Scientist: A tyrosine near the end of a helix stands out on this target, the Jg15713 protein from Ditrysia, beside a patch of leucines. Our binder is a nanobody.

The target sequence is: MESDAVETKQVADLAAISVQSRLLPFWRQVPRAWFVQFEAVVDPLKTSDDQKFRYVLQKLEPSDLQHVTDLLYDTPATDKYATIKRRPIKGGV

The starting nanobody is: DVQLQASGGGSVQAGGSLRLSCVASQNIEDLVFMGWYRQVPGSQRERVALIVFDKILYAGSVEGRFTISRDNAKNSIYLQMNNLKPEDSAVYYCRALLSPTYWGQGTQVTVSS

Predicted complex (target, then binder):
């Protein structure tokens, strides 16, 4: 019935707001630790590969974003999160 | 798929200004990754300006002269180009990022000395 679909959407919207409030800006000096806390937030919620990728992009500062702009232009079909996770560690100061 | 249509190109003397427009076929409020690229024949397309969420990135060669902006009410992004130089002559393309989007026709900018 339509009320079940509406309630499901409302729950998903509230979960997304909760996740964004718990995510911190990227820690370029200690990226491994940042990814540990990031995964502790997103993995219990079964966050999709695409959504994890988008969350990481959202938390990067412009100086770090410039090193991954190729992933915005030519986005991998799969394993987007693993791909970007490797990039900030190598591109960090 | 989002369709983006670039326009506003033309010919201008060096030092002049142009404003490019890019109109989306659908609501762009959910499009948080958009940008402008340019291409000179025989060269690869190069990044000019990107919007990524609330952040903006410019190519170094245009920083301080070009300004990217968006207007969700008009489903549009813009590129204001000031103090144009002959090396800015190119076909300019706009694109949504992260989506499978094909390059459409761009808009030609020609800057004469």
């Amino acid at each position: 019935m339509e009320s079940d679909a509406v309630e499901t959407k409302q729950v998903a919207d509230l979960a997304a707001i909760s996740v964004q409030s718990r995510l911190l800006p990227f820690w370029r000096q200690v990226p491994r630790a940042w990814f540990v806390q990031f995964e502790a937030v997103v993995d219990p919620l079964k966050t999709s590969d695409d959504q994890k990728f988008r969350y990481v992009l959202q938390k990067l500062e412009p100086s770090d974003l410039q090193h991954v702009t190729d992933l915005l232009y030519d986005t991998p079909a799969t394993d987007k999160y693993a791909t970007i996770k490797r990039r900030p560690i190598k591109g960090g100061v | 798929d989002v369709q983006l249509q670039a326009s506003g190109g033309g010919s201008v003397q060096a030092g002049g200004s142009l404003r490019l427009s890019c109109v989306a076929s659908q609501n762009i409020e959910d499009l948080v990754f958009m940008g402008w690229y340019r291409q000179v024949p025989g060269s690869q397309r190069e990044r000019v300006a990107l919007i990524v969420f609330d952040k903006i990135l410019y190519a170094g060669s245009v920083e301080g002269r070009f300004t990217i902006s968006r207007d969700n009410a008009k489903n549009s992004i813009y590129l204001q180009m000031n103090n144009l130089k002959p090396e800015d002559s190119a076909v300019y393309y706009c694109r949504a990022l992260l989506s499978p989007t094909y390059w459409g026709q761009g808009t030609q900018v020609t800057v004469s000395s």

Where do they meet?

Colleague: The nanobody's framework rests on that tyrosine, target Y73, while its CDR loops cover target L57, L65 and L72. All structures and binding changes here are computed, with none measured. Numbering is sequential along each chain, without an antibody scheme. Substitutions are always in the nanobody, and each step is compared with the baseline, the best design so far.

Scientist: Take F33R/L97F/L98K. In CDR1, F33 lies against target R54, L57 and L72. In CDR3, L97 and L98 meet target L72, and L98 also reaches target F53.

Colleague: The prediction is about level, so the baseline stays. R33 hydrogen-bonds to target T75 and the L72 backbone, F97 meets target Y73, and K98 has no lasting contact. New polar bonds may offset lost hydrophobic packing.

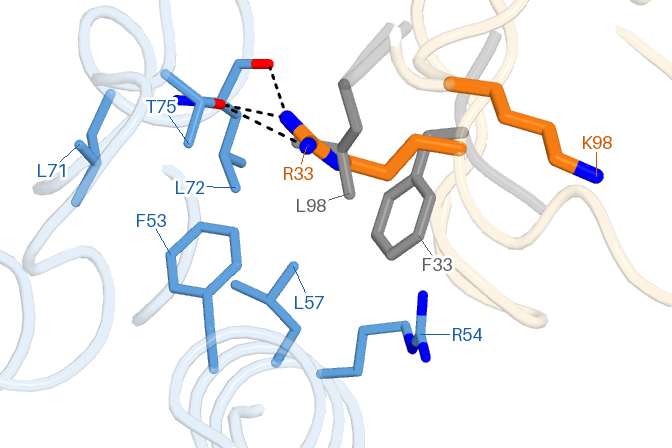
F33R and L98K near target R54, L72 and T75, with old side chains gray, new ones orange and target residues blue. Only one of the repeated predictions is pictured each time, with dashes for its possible hydrogen bonds; the text goes by what most predictions agree on, which may be fewer bonds.

Scientist: What about F33V/F53H/L57E? Besides F33, this changes two CDR2 residues: F53, against target R54, L57 and Q58, and L57, against target P62 and L65.

Colleague: It comes out far behind in the prediction. No reliable binding arrangement emerges, so there are no new contacts to read. Glutamate may be a poor partner for nonpolar proline and leucine.

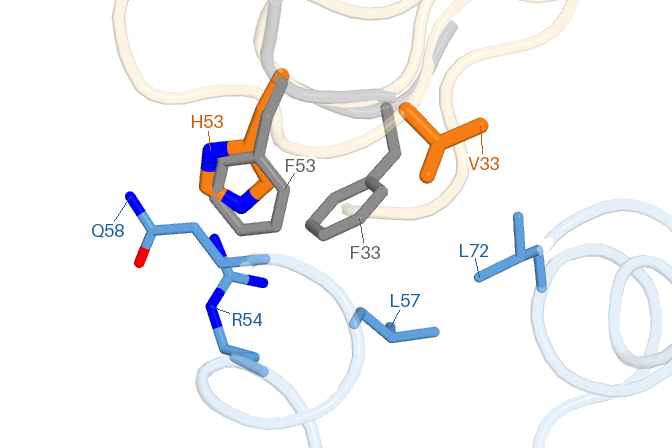
F53H and F33V overlaid on the baseline pose, near target R54, L57 and Q58.

Scientist: And F33I/F53D/K55Y? F33 and F53 share target R54 and L57. K55, in CDR2, bonds to the target's Q58 backbone and lies along its P62 and L65.

Colleague: The predicted effect is strongly negative, with no dependable placement. Losing both aromatic rings and the lysine's amine probably removes too much support.

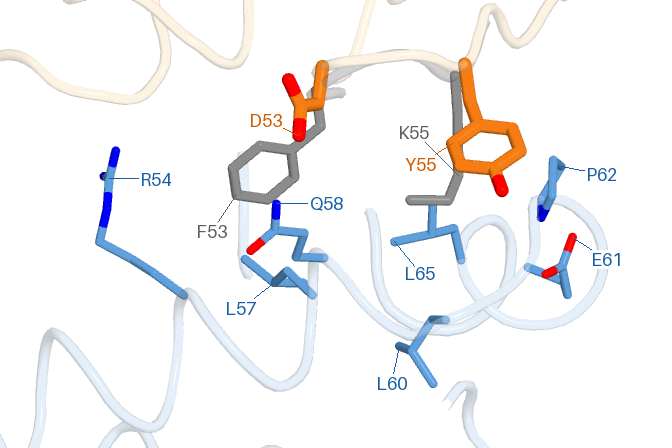
K55Y and F53D overlaid on the baseline pose, near target Q58, P62 and L65.

Scientist: How about L50F/V52R/L98Q? In CDR2, L50 touches target T69 and V52 touches target L65. L98 makes a backbone bond with target L72.

Colleague: That falls far behind in the prediction, and its position is uncertain. Arginine may be too long and charged for valine's place against a leucine.

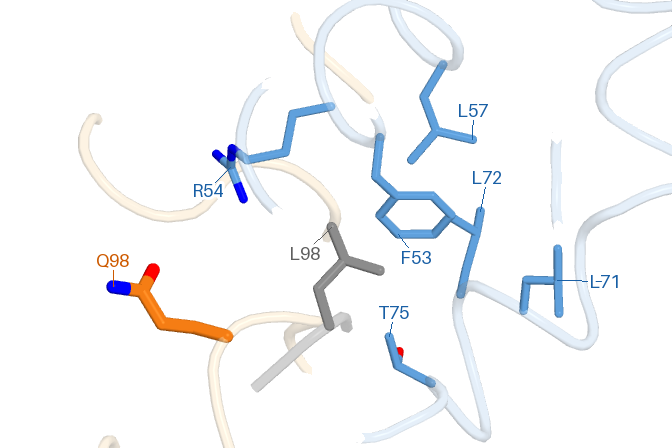
L98Q overlaid on the baseline pose, near target F53 and L72.

Scientist: Then F33Y/F53T/L97I, where the rings cover target R54 and L57, and L97 meets target L72?

Colleague: A large negative effect is predicted, without a trustworthy complex. Two substitutions look mild, which casts suspicion on threonine's smaller surface, though nothing isolates it.

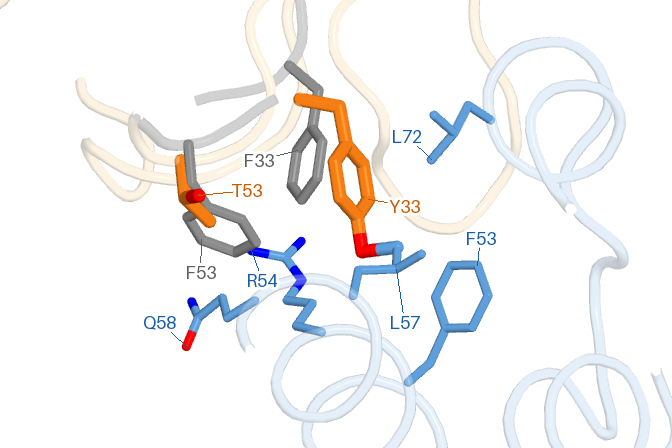
F33Y and F53T near target R54, L57 and Q58.

Scientist: What of E29L/F33L/I56P? F33 spans target R54, L57 and L72, while E29 in CDR1 and I56 in CDR2 have no regular contact.

Colleague: It comes out far ahead in the prediction and becomes the baseline. L33 keeps only target L72, L29 grazes target R54, and P56 makes no stable contact. Framework Y37 and the A49 backbone now hydrogen-bond to target Y73, and R47 packs against it, while W103 leaves it. A smaller residue at 33 may let the framework settle closer, or proline may steady CDR2, but the credit belongs to the set.

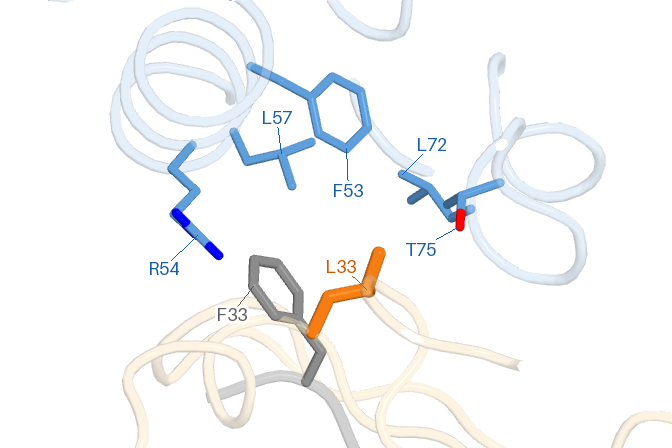
F33L near target R54, L57 and L72.

Scientist: From there, V32Q/V52W/L98Q? V32 in CDR1 touches target R54, V52 sits on target L57 and L65, and L98 now reaches target F53, R54 and K80.

Colleague: The prediction puts it far behind, with no convincing fit. Tryptophan could crowd the leucines that valine fits against.

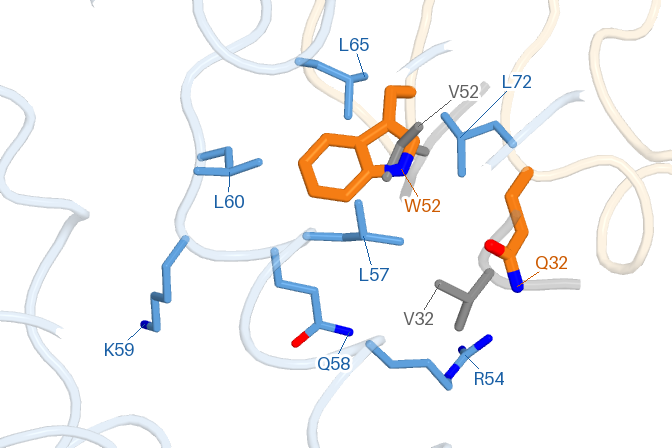
V52W and V32Q near target R54, L57 and L65.

Scientist: Consider L33F/F53Y/K55I. L33 meets target L72, F53 covers target L57 and Q58, and K55 bonds to the target backbone at L57, Q58 and L60.

Colleague: The predicted effect is heavily negative, and the docking is unresolved. Isoleucine cannot donate those hydrogen bonds, and restoring phenylalanine at 33 may undo part of the earlier gain.

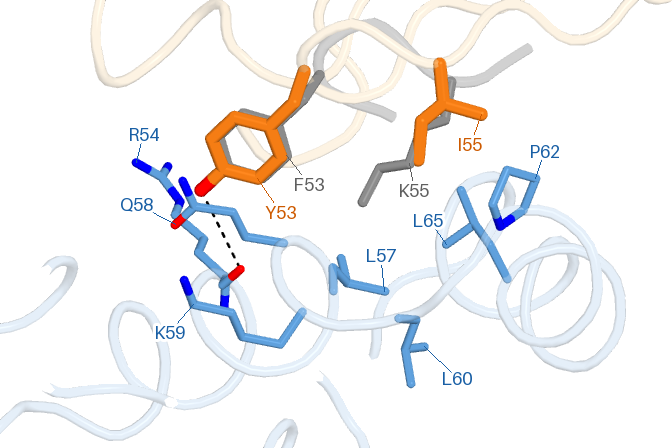
K55I and F53Y near target L57, Q58 and L60.

Scientist: And F53P/K55N/L57E? These CDR2 residues together cover target L57, Q58, P62, L65 and Q66.

Colleague: Far behind in the prediction, with no clear binding mode. The loop gives up a ring, a long amine-tipped chain and a leucine together, probably much of its hold.

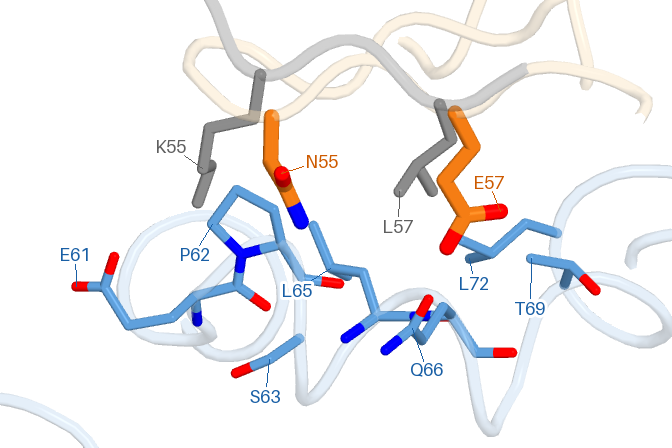
K55N and L57E overlaid on the baseline pose, near target P62, L65 and Q66.

Scientist: What happens with L50G/F53R/L97E? L50 now lies on target L72 and Y73, F53 on target L57 and Q58, and L97's backbone bonds to target T75.

Colleague: The predicted effect is large and negative, and no placement is credible. Glycine could leave a hollow, while arginine would bring positive charge near target R54.

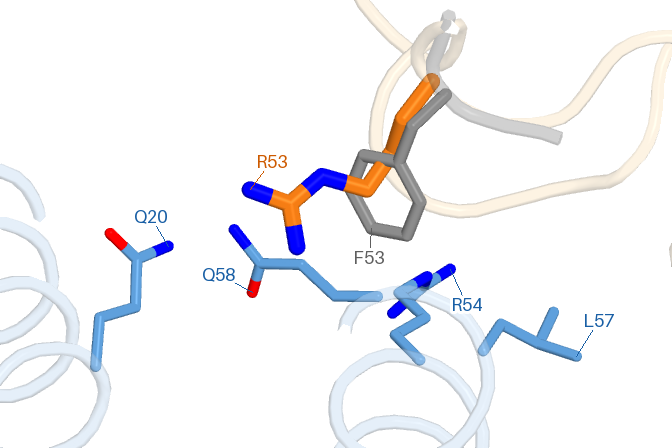
F53R overlaid on the baseline pose, near target R54, L57 and Q58.

Scientist: How about L31F/P56I/P100N, one in each CDR? None of the old residues consistently touches the target.

Colleague: This comes out ahead in the prediction and takes over as baseline. F31 brushes target R54, I56 brushes target P62, and N100 stays clear. R95 in CDR3 gains bonds to the target's L72 and Y73 backbone, although A49 loses its bond and L98 loses packing. The effect may be indirect, perhaps through a CDR3 freed of proline's constraint.

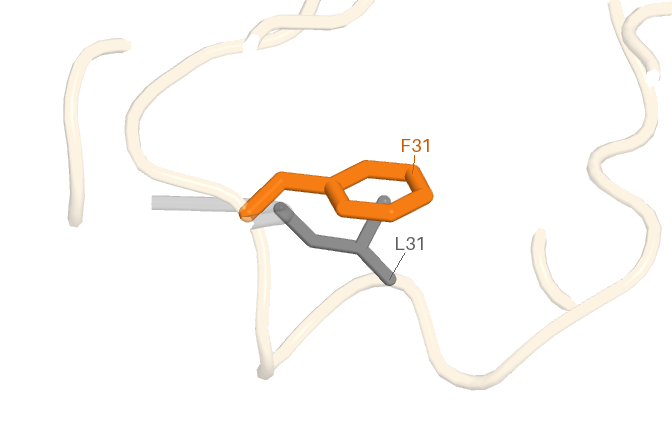
L31F, with no target residue close enough to be drawn.

Scientist: Now D30L/R95I/L97R. D30 in CDR1 bonds through its backbone to target R54, R95 holds the target's L72 and Y73 backbone, and L97 rests on target T75.

Colleague: It lands far behind in the prediction, without a reliable complex. Isoleucine cannot reproduce arginine's bonds, and an arginine two positions along apparently does not compensate.

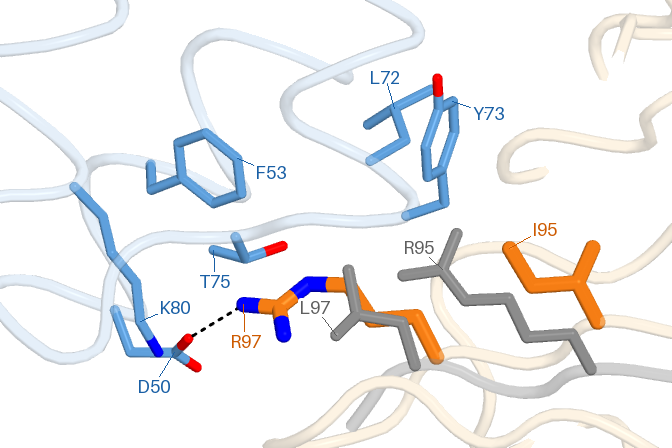
L97R and R95I near target L72, Y73 and T75.

Scientist: And L57I/R95Y/L98P? Binder L57 covers target P62, L65 and Q66, R95 bonds to target L72 and Y73, and L98 skims target R54.

Colleague: Predicted binding suffers a strongly negative effect, and the orientation is uncertain. Tyrosine lacks arginine's multiple hydrogen-bond donors, and proline could distort CDR3.

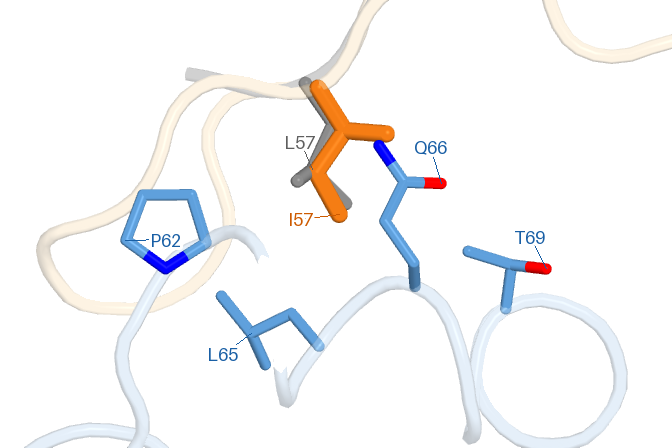
L57I overlaid on the baseline pose, near target P62, L65 and Q66.

Scientist: What about F31L/I56P/L98D? F31 and L98 only graze target R54, and I56 grazes target P62.

Colleague: The predicted effect is positive, making this the baseline. L31 still skims target R54, P56 has no persistent contact, and D98 just reaches target K80. Aspartate may suit that positively charged neighborhood, though the contacts explain little. With 31 and 56 reverted, the earlier gain evidently need not depend on F31 or I56.

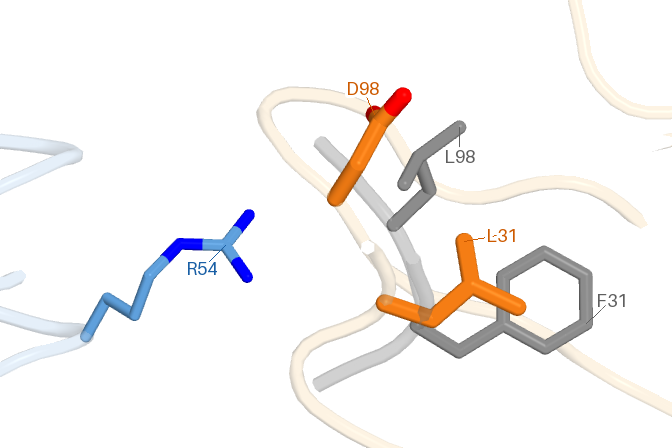
F31L and L98D near target R54.

Scientist: Then L31F/L50I/K55T? L31 is just within reach of target R54, L50 lies on target L72 and Y73, and K55 bonds to the target's L57 and L60 backbone.

Colleague: It comes out behind in the prediction. F31 still brushes target R54. T55 keeps the packing against target P62 and L65 but loses the bonds, I50 loses steady contact, and Y37 loses its bond to target Y73. Threonine is probably too short, and isoleucine may branch in the wrong place.

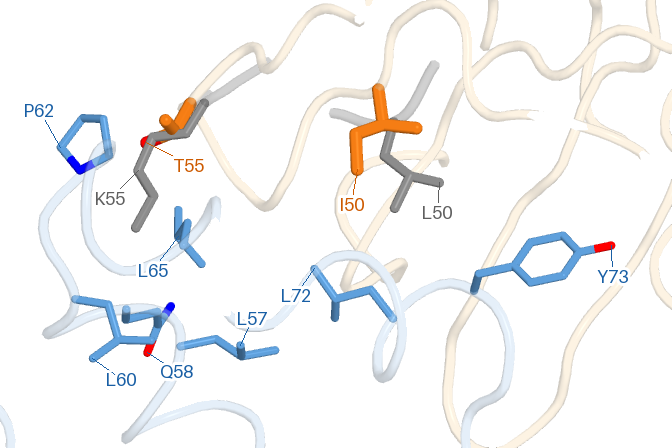
K55T and L50I near target L57, L60, L72 and Y73.

Scientist: How does V32W/K55R/R95E fare? V32 touches target R54, K55 holds the target's L57 and L60 backbone, and R95 bonds to target L72, Y73 and T75.

Colleague: The prediction leaves it far behind, with no dependable fit. Glutamate would face backbone oxygens with nothing to donate. That makes it hard to judge the milder K55R.

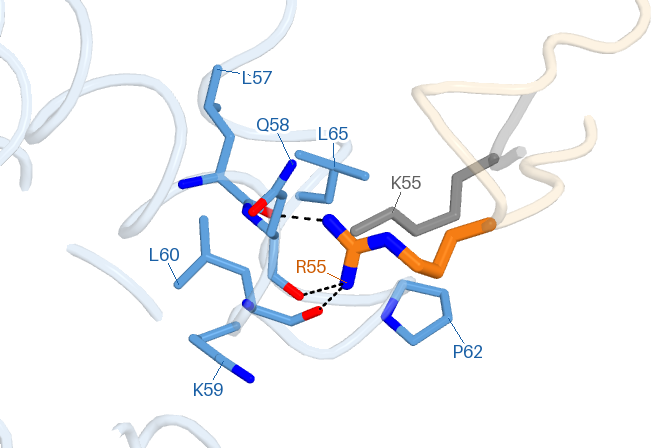
K55R near target L57, Q58 and L60.

Scientist: And D30E/Y58R/R95D? D30's backbone bonds to target R54, Y58 in CDR2 grazes target Y73, and R95 holds target L72, Y73 and T75.

Colleague: The predicted effect is sharply negative, and the complex is poorly defined. Aspartate at 95 is short and may be repelled by nearby target D74.

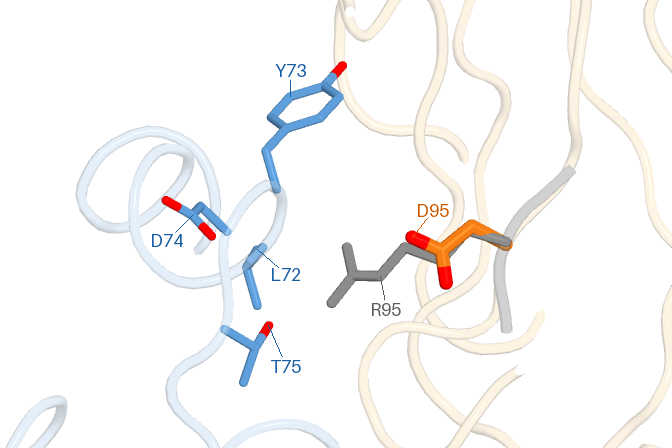
R95D overlaid on the baseline pose, near target L72, Y73, D74 and T75.

Scientist: What about L50Y/L57F/R95F? L50 and R95 both engage target L72 and Y73, and binder L57 meets target L65.

Colleague: It trails far behind in the prediction, with no credible arrangement. The rings may crowd the leucine sites, and phenylalanine cannot supply arginine's bonds.

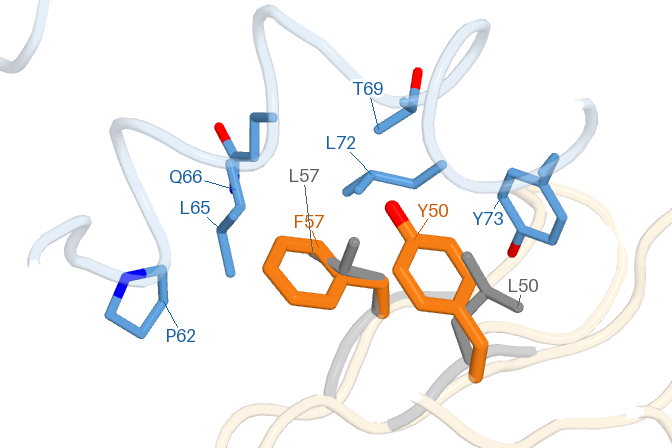
L57F and L50Y overlaid on the baseline pose, near target L65, L72 and Y73.

Scientist: Which design is best overall?

Colleague: The one carrying E29L/F33L/I56P/L98D/P100N. It comes out far ahead of the start in the prediction, with a well-defined modelled interface.

Its sequence is: DVQLQASGGGSVQAGGSLRLSCVASQNILDLVLMGWYRQVPGSQRERVALIVFDKPLYAGSVEGRFTISRDNAKNSIYLQMNNLKPEDSAVYYCRALDSNTYWGQGTQVTVSS

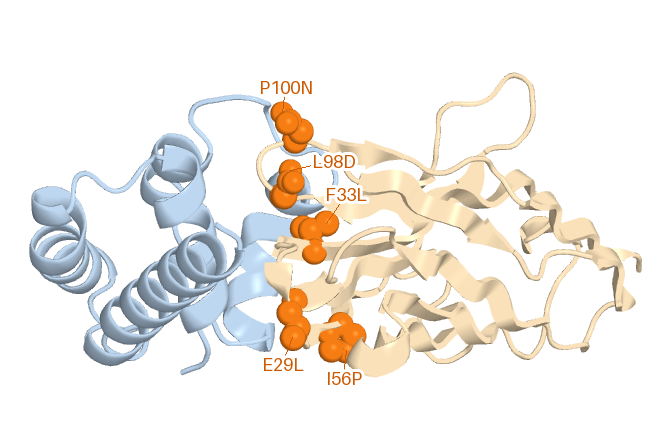
The whole final complex, with the target pale blue, the binder pale orange and side chains that differ from the start as orange spheres.

Scientist: So what does this target want from a binder?

Colleague: The predictions favor fitted hydrophobic side chains alongside long hydrogen-bond donors. Binder L33 and L50 cover target L72, V52 and L57 cover target L65, and F53 lies across target R54, L57 and Q58. K55 and R95 reach exposed target backbone, at L57 and L60 for the lysine and at L72 and Y73 for the arginine. Framework Y37 and R47 hold target Y73, with R47 also forming a salt bridge to target D70.

They disfavor replacing F53, K55 or R95, adding bulk at 50 or 52, and putting an acid at binder position 57, although each was changed only alongside other substitutions. The predicted gains come mostly from changing residues at the rim, with that core left in place.